# Shaping a nanobody interface on a Rieske domain protein

The target is a Rieske domain-containing protein from an unclassified member of the Euryarchaeota. The binding site spans several strands and neighboring loops, where hydrophobic side chains lie among charged ones.

Target sequence: MAFTKAIPTADVPEGGVASATVNDRLIAILNRGGTFYALDGVCPHEGGPLGEGTIEGDELVCPWHEGRFRLESGEASPDTDWVRDIPSFPVKVEGGCVWVDL

The binder is a nanobody (VHH), which starts as: QVQLVESGGGLVQAGGSLRLSCAASGFTLRDKVNHWYRQAPGKEREWVAAITSGDGGTHYADSVKGRFTISRDNAKNTVYLQMNSLKPEDTAVYYCNVVVFTSSGEVYAYWGQGTQVTVSA

Computed backbone of the complex, before any changes:
Amino acid sequence: MAFTKAIPTADVPEGGVASATVNDRLIAILNRGGTFYALDGVCPHEGGPLGEGTIEGDELVCPWHEGRFRLESGEASPDTDWVRDIPSFPVKVEGGCVWVDL
Amino acid sequence: QVQLVESGGGLVQAGGSLRLSCAASGFTLRDKVNHWYRQAPGKEREWVAAITSGDGGTHYADSVKGRFTISRDNAKNTVYLQMNSLKPEDTAVYYCNVVVFTSSGEVYAYWGQGTQVTVSA
């Protein structure tokens, strides 16, 4: 269990979402209020790129079919029952970068 | 063993065209979601285009819509990216990415080695 460098914090501005590749896995990195979150980067519905999604309230919204996932936990919203929960991962900020523990 | 091999990169002048190929072995692309990503020097990988499983739809980043076309030839087990009206901003290493879903609900992503595209002003 170890943190791996994911992405510079500057590449995920406030309210933004970006993709990172961590150990060959796509991870969505989110910045809400200066707090960074890491969720699986692939939407379980049809493989949409969650790193291209948007933050709405406490949820990440998939850009393809608007599946919704809680920022902190990856739990799917009951309002979008076509998606299942996705993994979330611990993060830390160090040296101007977001680090993720897969 | 899954393997993805990109080809077709090169140096081209602005306004030119290139066609990238991603040949797959070890699995069938038809029932997978295929993406192209790109990475410019000093930047993170950026999503470019996708083609969904089966005869699924295509999706494009706003920065390439109308200029790039993703397609898949299931008989050749190959995904293509036709890039027209190229701009210096398109300069990057382009990566083929394939998403595979397991029966247990796990999601895997496989990457090729990348192919360099350089667009001169």

Every structure and outcome here is computed rather than measured, with effects on binding judged from models of the complex. Residues are numbered sequentially along each chain, not by an antibody scheme.

In the starting model, binder V33 and H35 in CDR1 and A50, T52 and H59 in CDR2 gather around target W64. CDR3 lies against target V42, P44, E46 and G47, while the framework reaches target I7, D24, L26, P49 and E52. Each mutant makes one change to the working design, meaning the best binder so far, and is compared with it.

## CDR2 and the far end of CDR3

The first mutant, A50R, replaces a CDR2 alanine that rests against target W64. Introduced into the binder, it gives a predicted affinity that is severely compromised. No reliable pose emerges, so there are no new contacts to inspect. A long, charged arginine probably cannot fit where a methyl group meets the indole ring, and A50 stays.

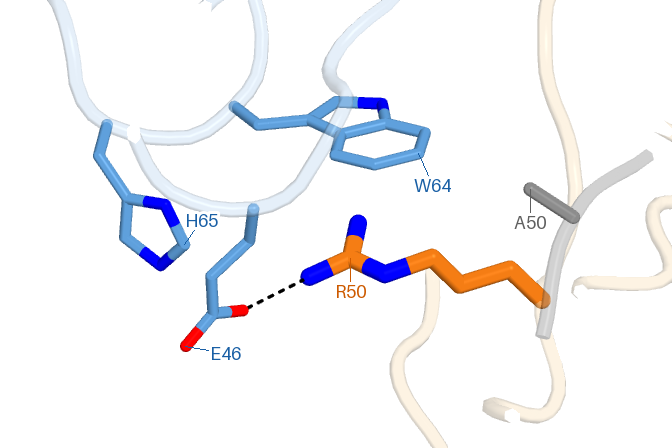
A50R beside target E46, W64 and H65, with the old side chain in gray, the new one in orange and target residues in blue. Only one of the repeated predictions is pictured each time, with dashes for its possible hydrogen bonds; the text goes by what most predictions agree on, which may be fewer bonds.

G105D puts an acid on a CDR3 position that only grazes target R84. Its predicted consequence for complex formation is negligible. The aspartate lies against R84 and forms a salt bridge, but such a pair may only repay the cost of taking water from both charges. The working design keeps G105.

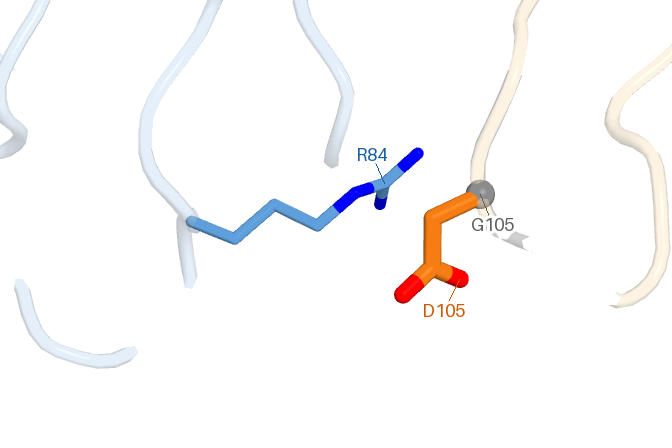
G105D shown with target R84.

E106D shortens the next CDR3 residue, which has no lasting contact with the target. Carrying it, the binder forms a modelled interaction that roughly matches that of the working design. The aspartate finds no partner either, and presumably just holds the same charge in solvent. The change is not kept.

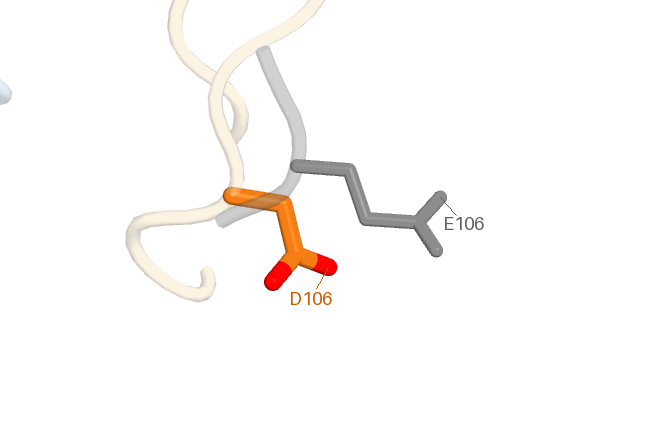
E106D, with no target residue near enough to draw.

A109K places a lysine on a CDR3 position that also lacks a steady partner. The prediction for this pairing with the target is strongly unfavorable, and the mutant cannot be placed with confidence. In the earlier pose, the position faces target D24 through I27, where there may be too little room for a long, charged side chain. The lysine is dropped.

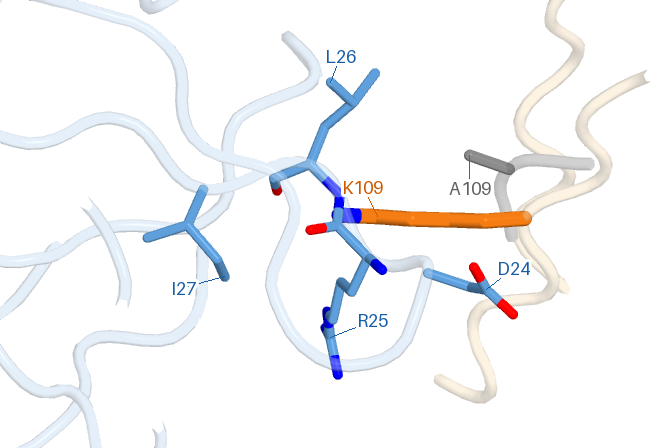
A109K laid onto the earlier design's pose, with target D24, R25, L26 and I27.

## The loops facing target W64, E46 and V42

V33P changes a CDR1 valine that touches target E46 and W64. With proline introduced, predicted affinity is essentially conserved. The ring only brushes target E46 and G47, which suggests that a compact residue can serve here without reproducing valine's contacts. The working design retains V33.

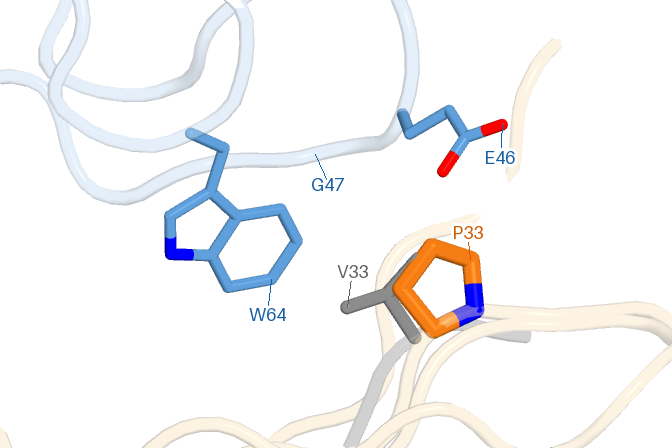
V33P near target E46, G47 and W64.

F101N removes a CDR3 aromatic ring that lies across target P44, E46 and G47. The computed consequence for complex formation is a loss, and the model settles on no dependable arrangement. A small polar amide probably cannot replace the broad nonpolar face that phenylalanine offers this target loop. F101 stays.

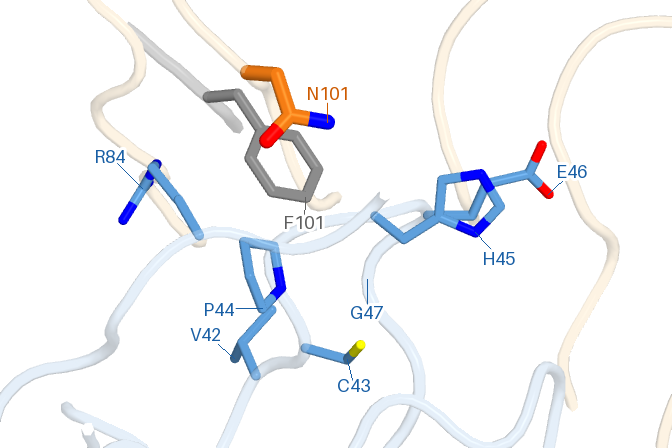
F101N with the target stretch from V42 to G47, and target R84.

T52D alters another CDR2 neighbor of target W64. With this change, the binder is expected to interact more weakly than the working design. Its pose is uncertain, but a plausible reason is that aspartate loses threonine's methyl group and brings a negative charge near target E46. Threonine is retained.

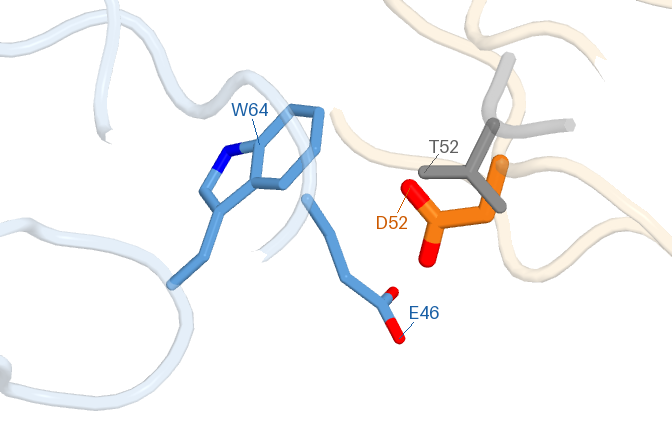
T52D beside target E46 and W64.

V107A trims a CDR3 side chain in contact with target V42. It has no appreciable effect on predicted binding. Alanine still reaches V42, so the extra methyl groups of valine seem to add little. The working design remains the starting sequence.

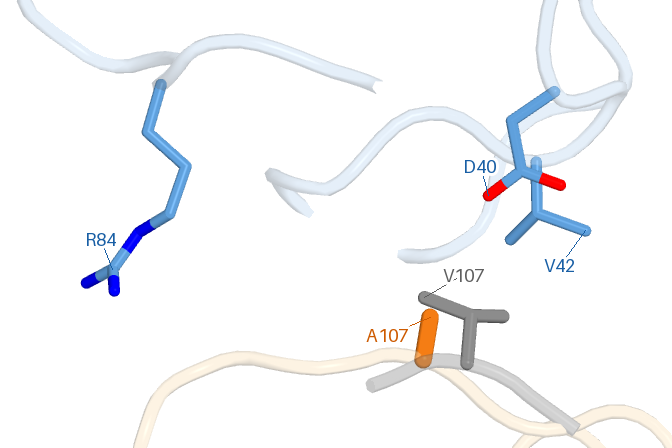
V107A with target D40, V42 and R84.

## The rim of the interface

G57E adds a side chain to a CDR2 glycine that makes no consistent target contact. Introduced into the binder, it gives an improved predicted affinity. The glutamate forms a hydrogen bond with target H65, although it also approaches the like charge of target E46. The new bond appears to outweigh that repulsion, and G57E enters the working design.

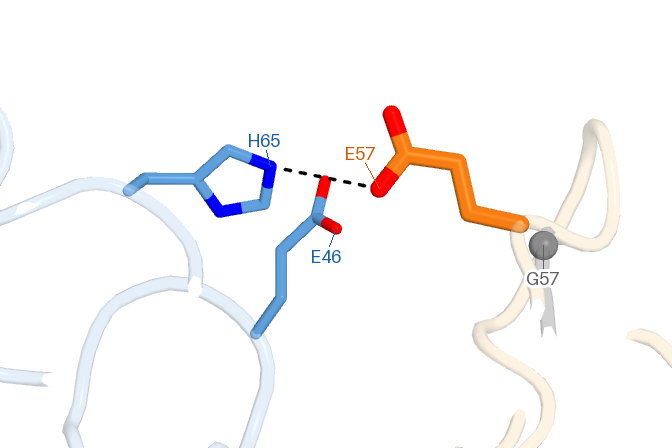
G57E shown with target E46 and H65.

A109S returns to the CDR3 alanine that has no steady partner, this time adding only a hydroxyl. The modelled consequence for complex formation is a gain. Serine makes glancing contact with target L26, too little to explain the result. Together with the lysine mutant, it suggests that this position accepts polarity as long as the side chain is small. A109S is carried forward alongside G57E.

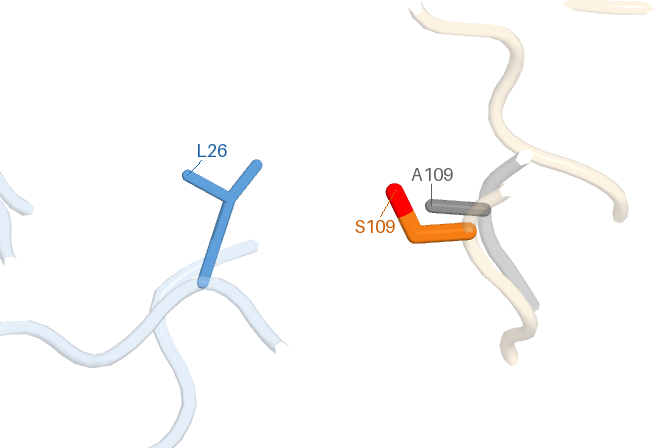
A109S beside target L26.

## Around target G47 and W64

V33W greatly enlarges the CDR1 valine, which in the current model sits against target G47. Carrying tryptophan, the binder forms a predicted interaction weaker than that of the working design. The indole spreads over target V42, P44, H45, E46 and G47, while binder F101 loses target G47 and meets target R84. Since compact proline is tolerated, the likely problem is bulk that disturbs the neighboring F101. Touching more of the target need not mean fitting it better, and V33 stays.

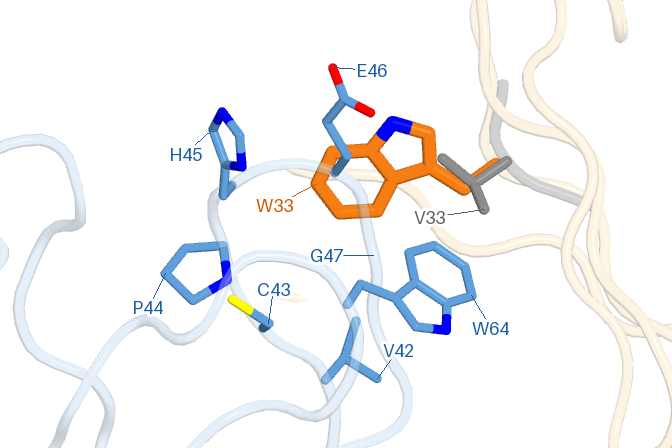
V33W with target V42 through G47, and target W64.

H59V substitutes a branched hydrophobic residue for a CDR2 histidine that leans on target W64. Against this target, the change is computed to be unfavorable. Valine still touches W64, but may match the indole less well than a flat imidazole does. It is set aside.

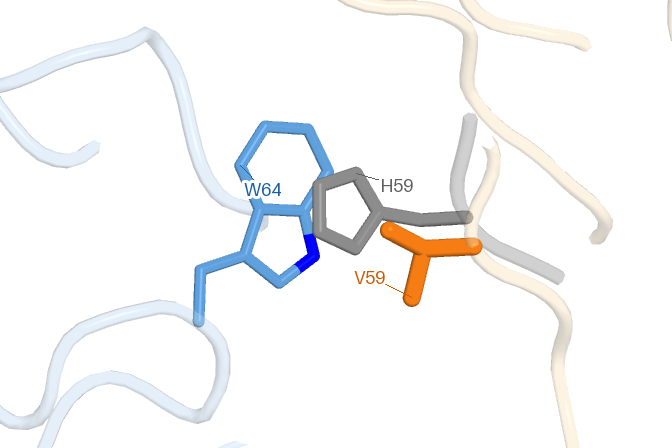
H59V next to target W64.

H59M offers a longer, flexible side chain in place of the same histidine beside target W64. Once it is introduced, predicted affinity is compromised. Methionine also keeps the contact, so the contacts alone explain neither loss. Both results hint that histidine's ring shape or polarity matters, and H59 is retained.

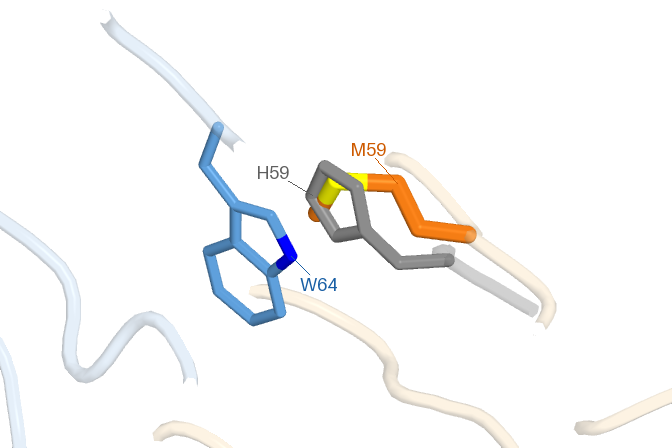
H59M next to target W64.

A50P puts proline in place of the CDR2 alanine that meets target W64. The expected consequence for complex formation is a large loss, with no trustworthy pose. Proline lacks a backbone NH and may distort the local strand. With arginine also faring badly, the position seems to need both a small side chain and an ordinary backbone, so alanine remains.

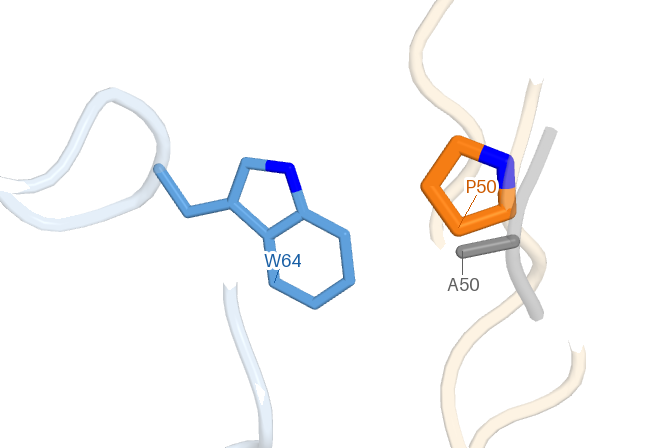
A50P shown with target W64.

## CDR3 against target V42 and P44

F101T replaces the phenylalanine that now covers target P44 and G47. Bearing threonine, the binder has a weaker modelled interaction than the working design. The new residue holds no stable target contact, probably because it is too short to span the gap that the ring fills. The change is discarded.

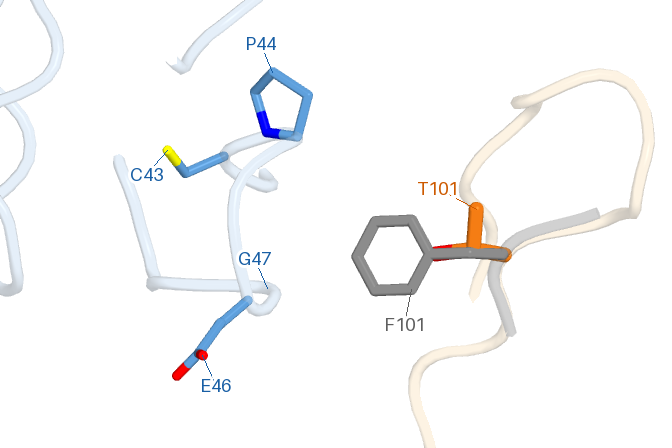
F101T near target C43, P44, E46 and G47.

F101Y keeps the ring that covers target P44 and G47 and adds a hydroxyl. Its predicted effect on binding is unfavorable. Tyrosine stays on P44 and forms hydrogen bonds to the backbone of target C43 and G47, so the contacts give no obvious reason for the loss. Burying the hydroxyl or shifting the ring may cost more than those bonds return. Phenylalanine stays.

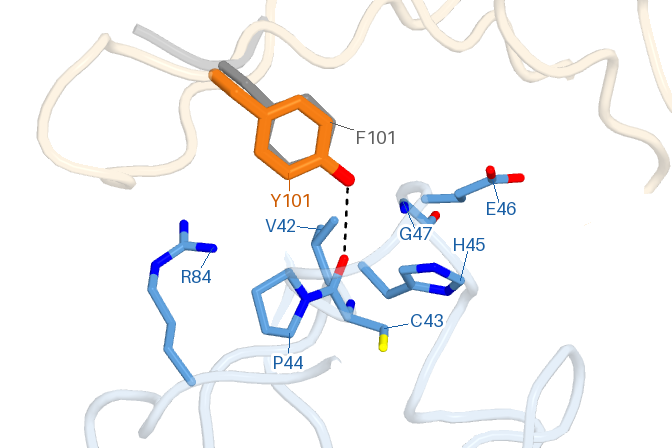
F101Y with target V42 through G47, and target R84.

V99P changes a valine near the start of CDR3 that rests on target V42. Introduced into the binder, it gives a greatly improved predicted affinity. Proline keeps the V42 contact, while the backbone of binder V107 gains a hydrogen bond to target R25 and binder F101 loses target G47. Proline restricts backbone rotation, so it may hold CDR3 in a shape that suits the site. V99P joins the working design.

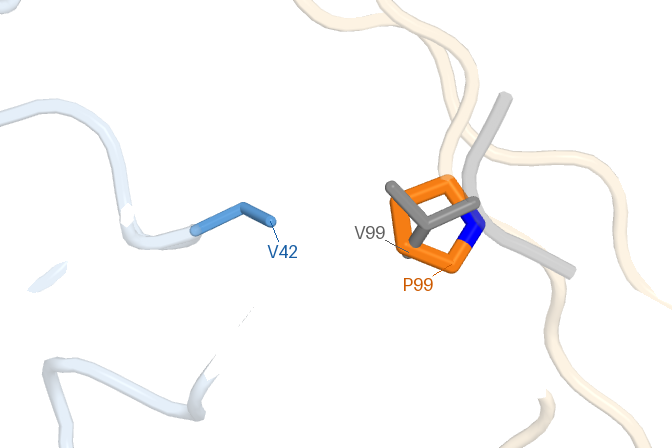
V99P beside target V42.

F101L exchanges the aromatic ring, now against target V42 and P44, for an aliphatic side chain. The computed consequence for complex formation is a loss. Leucine merely skims target R84, which suggests that hydrophobicity is not enough without the flat shape and reach of phenylalanine. F101 is kept.

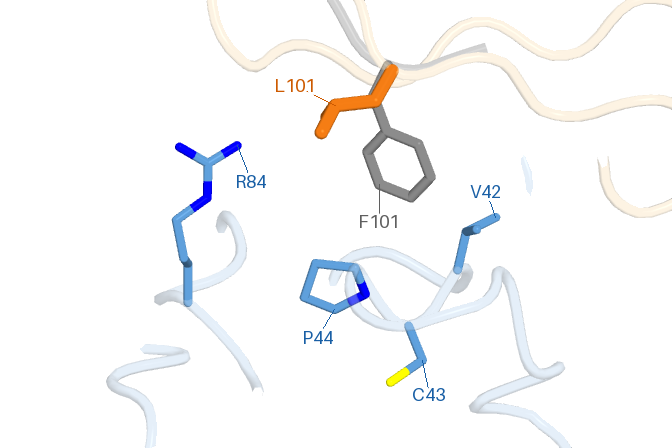
F101L with target V42, C43, P44 and R84.

## The interface as a whole

The best design combines G57E, V99P and A109S. Its predicted binding is far better than that of the starting nanobody, and its interface is modelled with confidence.

Final sequence: QVQLVESGGGLVQAGGSLRLSCAASGFTLRDKVNHWYRQAPGKEREWVAAITSGDGETHYADSVKGRFTISRDNAKNTVYLQMNSLKPEDTAVYYCNVPVFTSSGEVYSYWGQGTQVTVSA

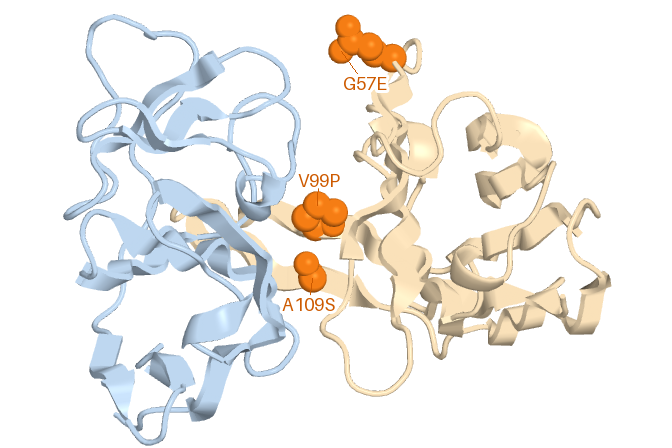
The whole final complex, with the target in pale blue, the binder in pale orange and the side chains changed by G57E, V99P and A109S as orange spheres.

The predictions favor a binder that surrounds target W64 closely, using V33, H35, W47, A50, T52 and H59. Within that group, they prefer alanine at 50, threonine over an acid at 52, histidine over valine or methionine at 59, and a compact residue at 33. At the rim, they favor a glutamate at binder position 57 that can reach target H65.

In CDR3, the models prefer proline at 99 against target V42, phenylalanine at 101 over target V42 and P44, and a small serine at 109. Binder position 107 bonds to target R25 through its backbone and tolerates alanine, at least in the starting design. The framework completes the modelled interface, with binder Y37 and W111 on target L26, W111 also bonded to the backbone of target D24, and binder E44 on target I7, though no mutant tests these positions.

The changes to avoid, according to the predictions, are long, positively charged side chains at binder positions 50 and 109, proline at 50, tryptophan at 33, and smaller or more polar substitutes for F101. An added salt bridge or hydrogen bond is not enough by itself to improve predicted binding. The models favor keeping the close fit around target W64, V42 and P44 while adjusting the rim and the CDR3 backbone.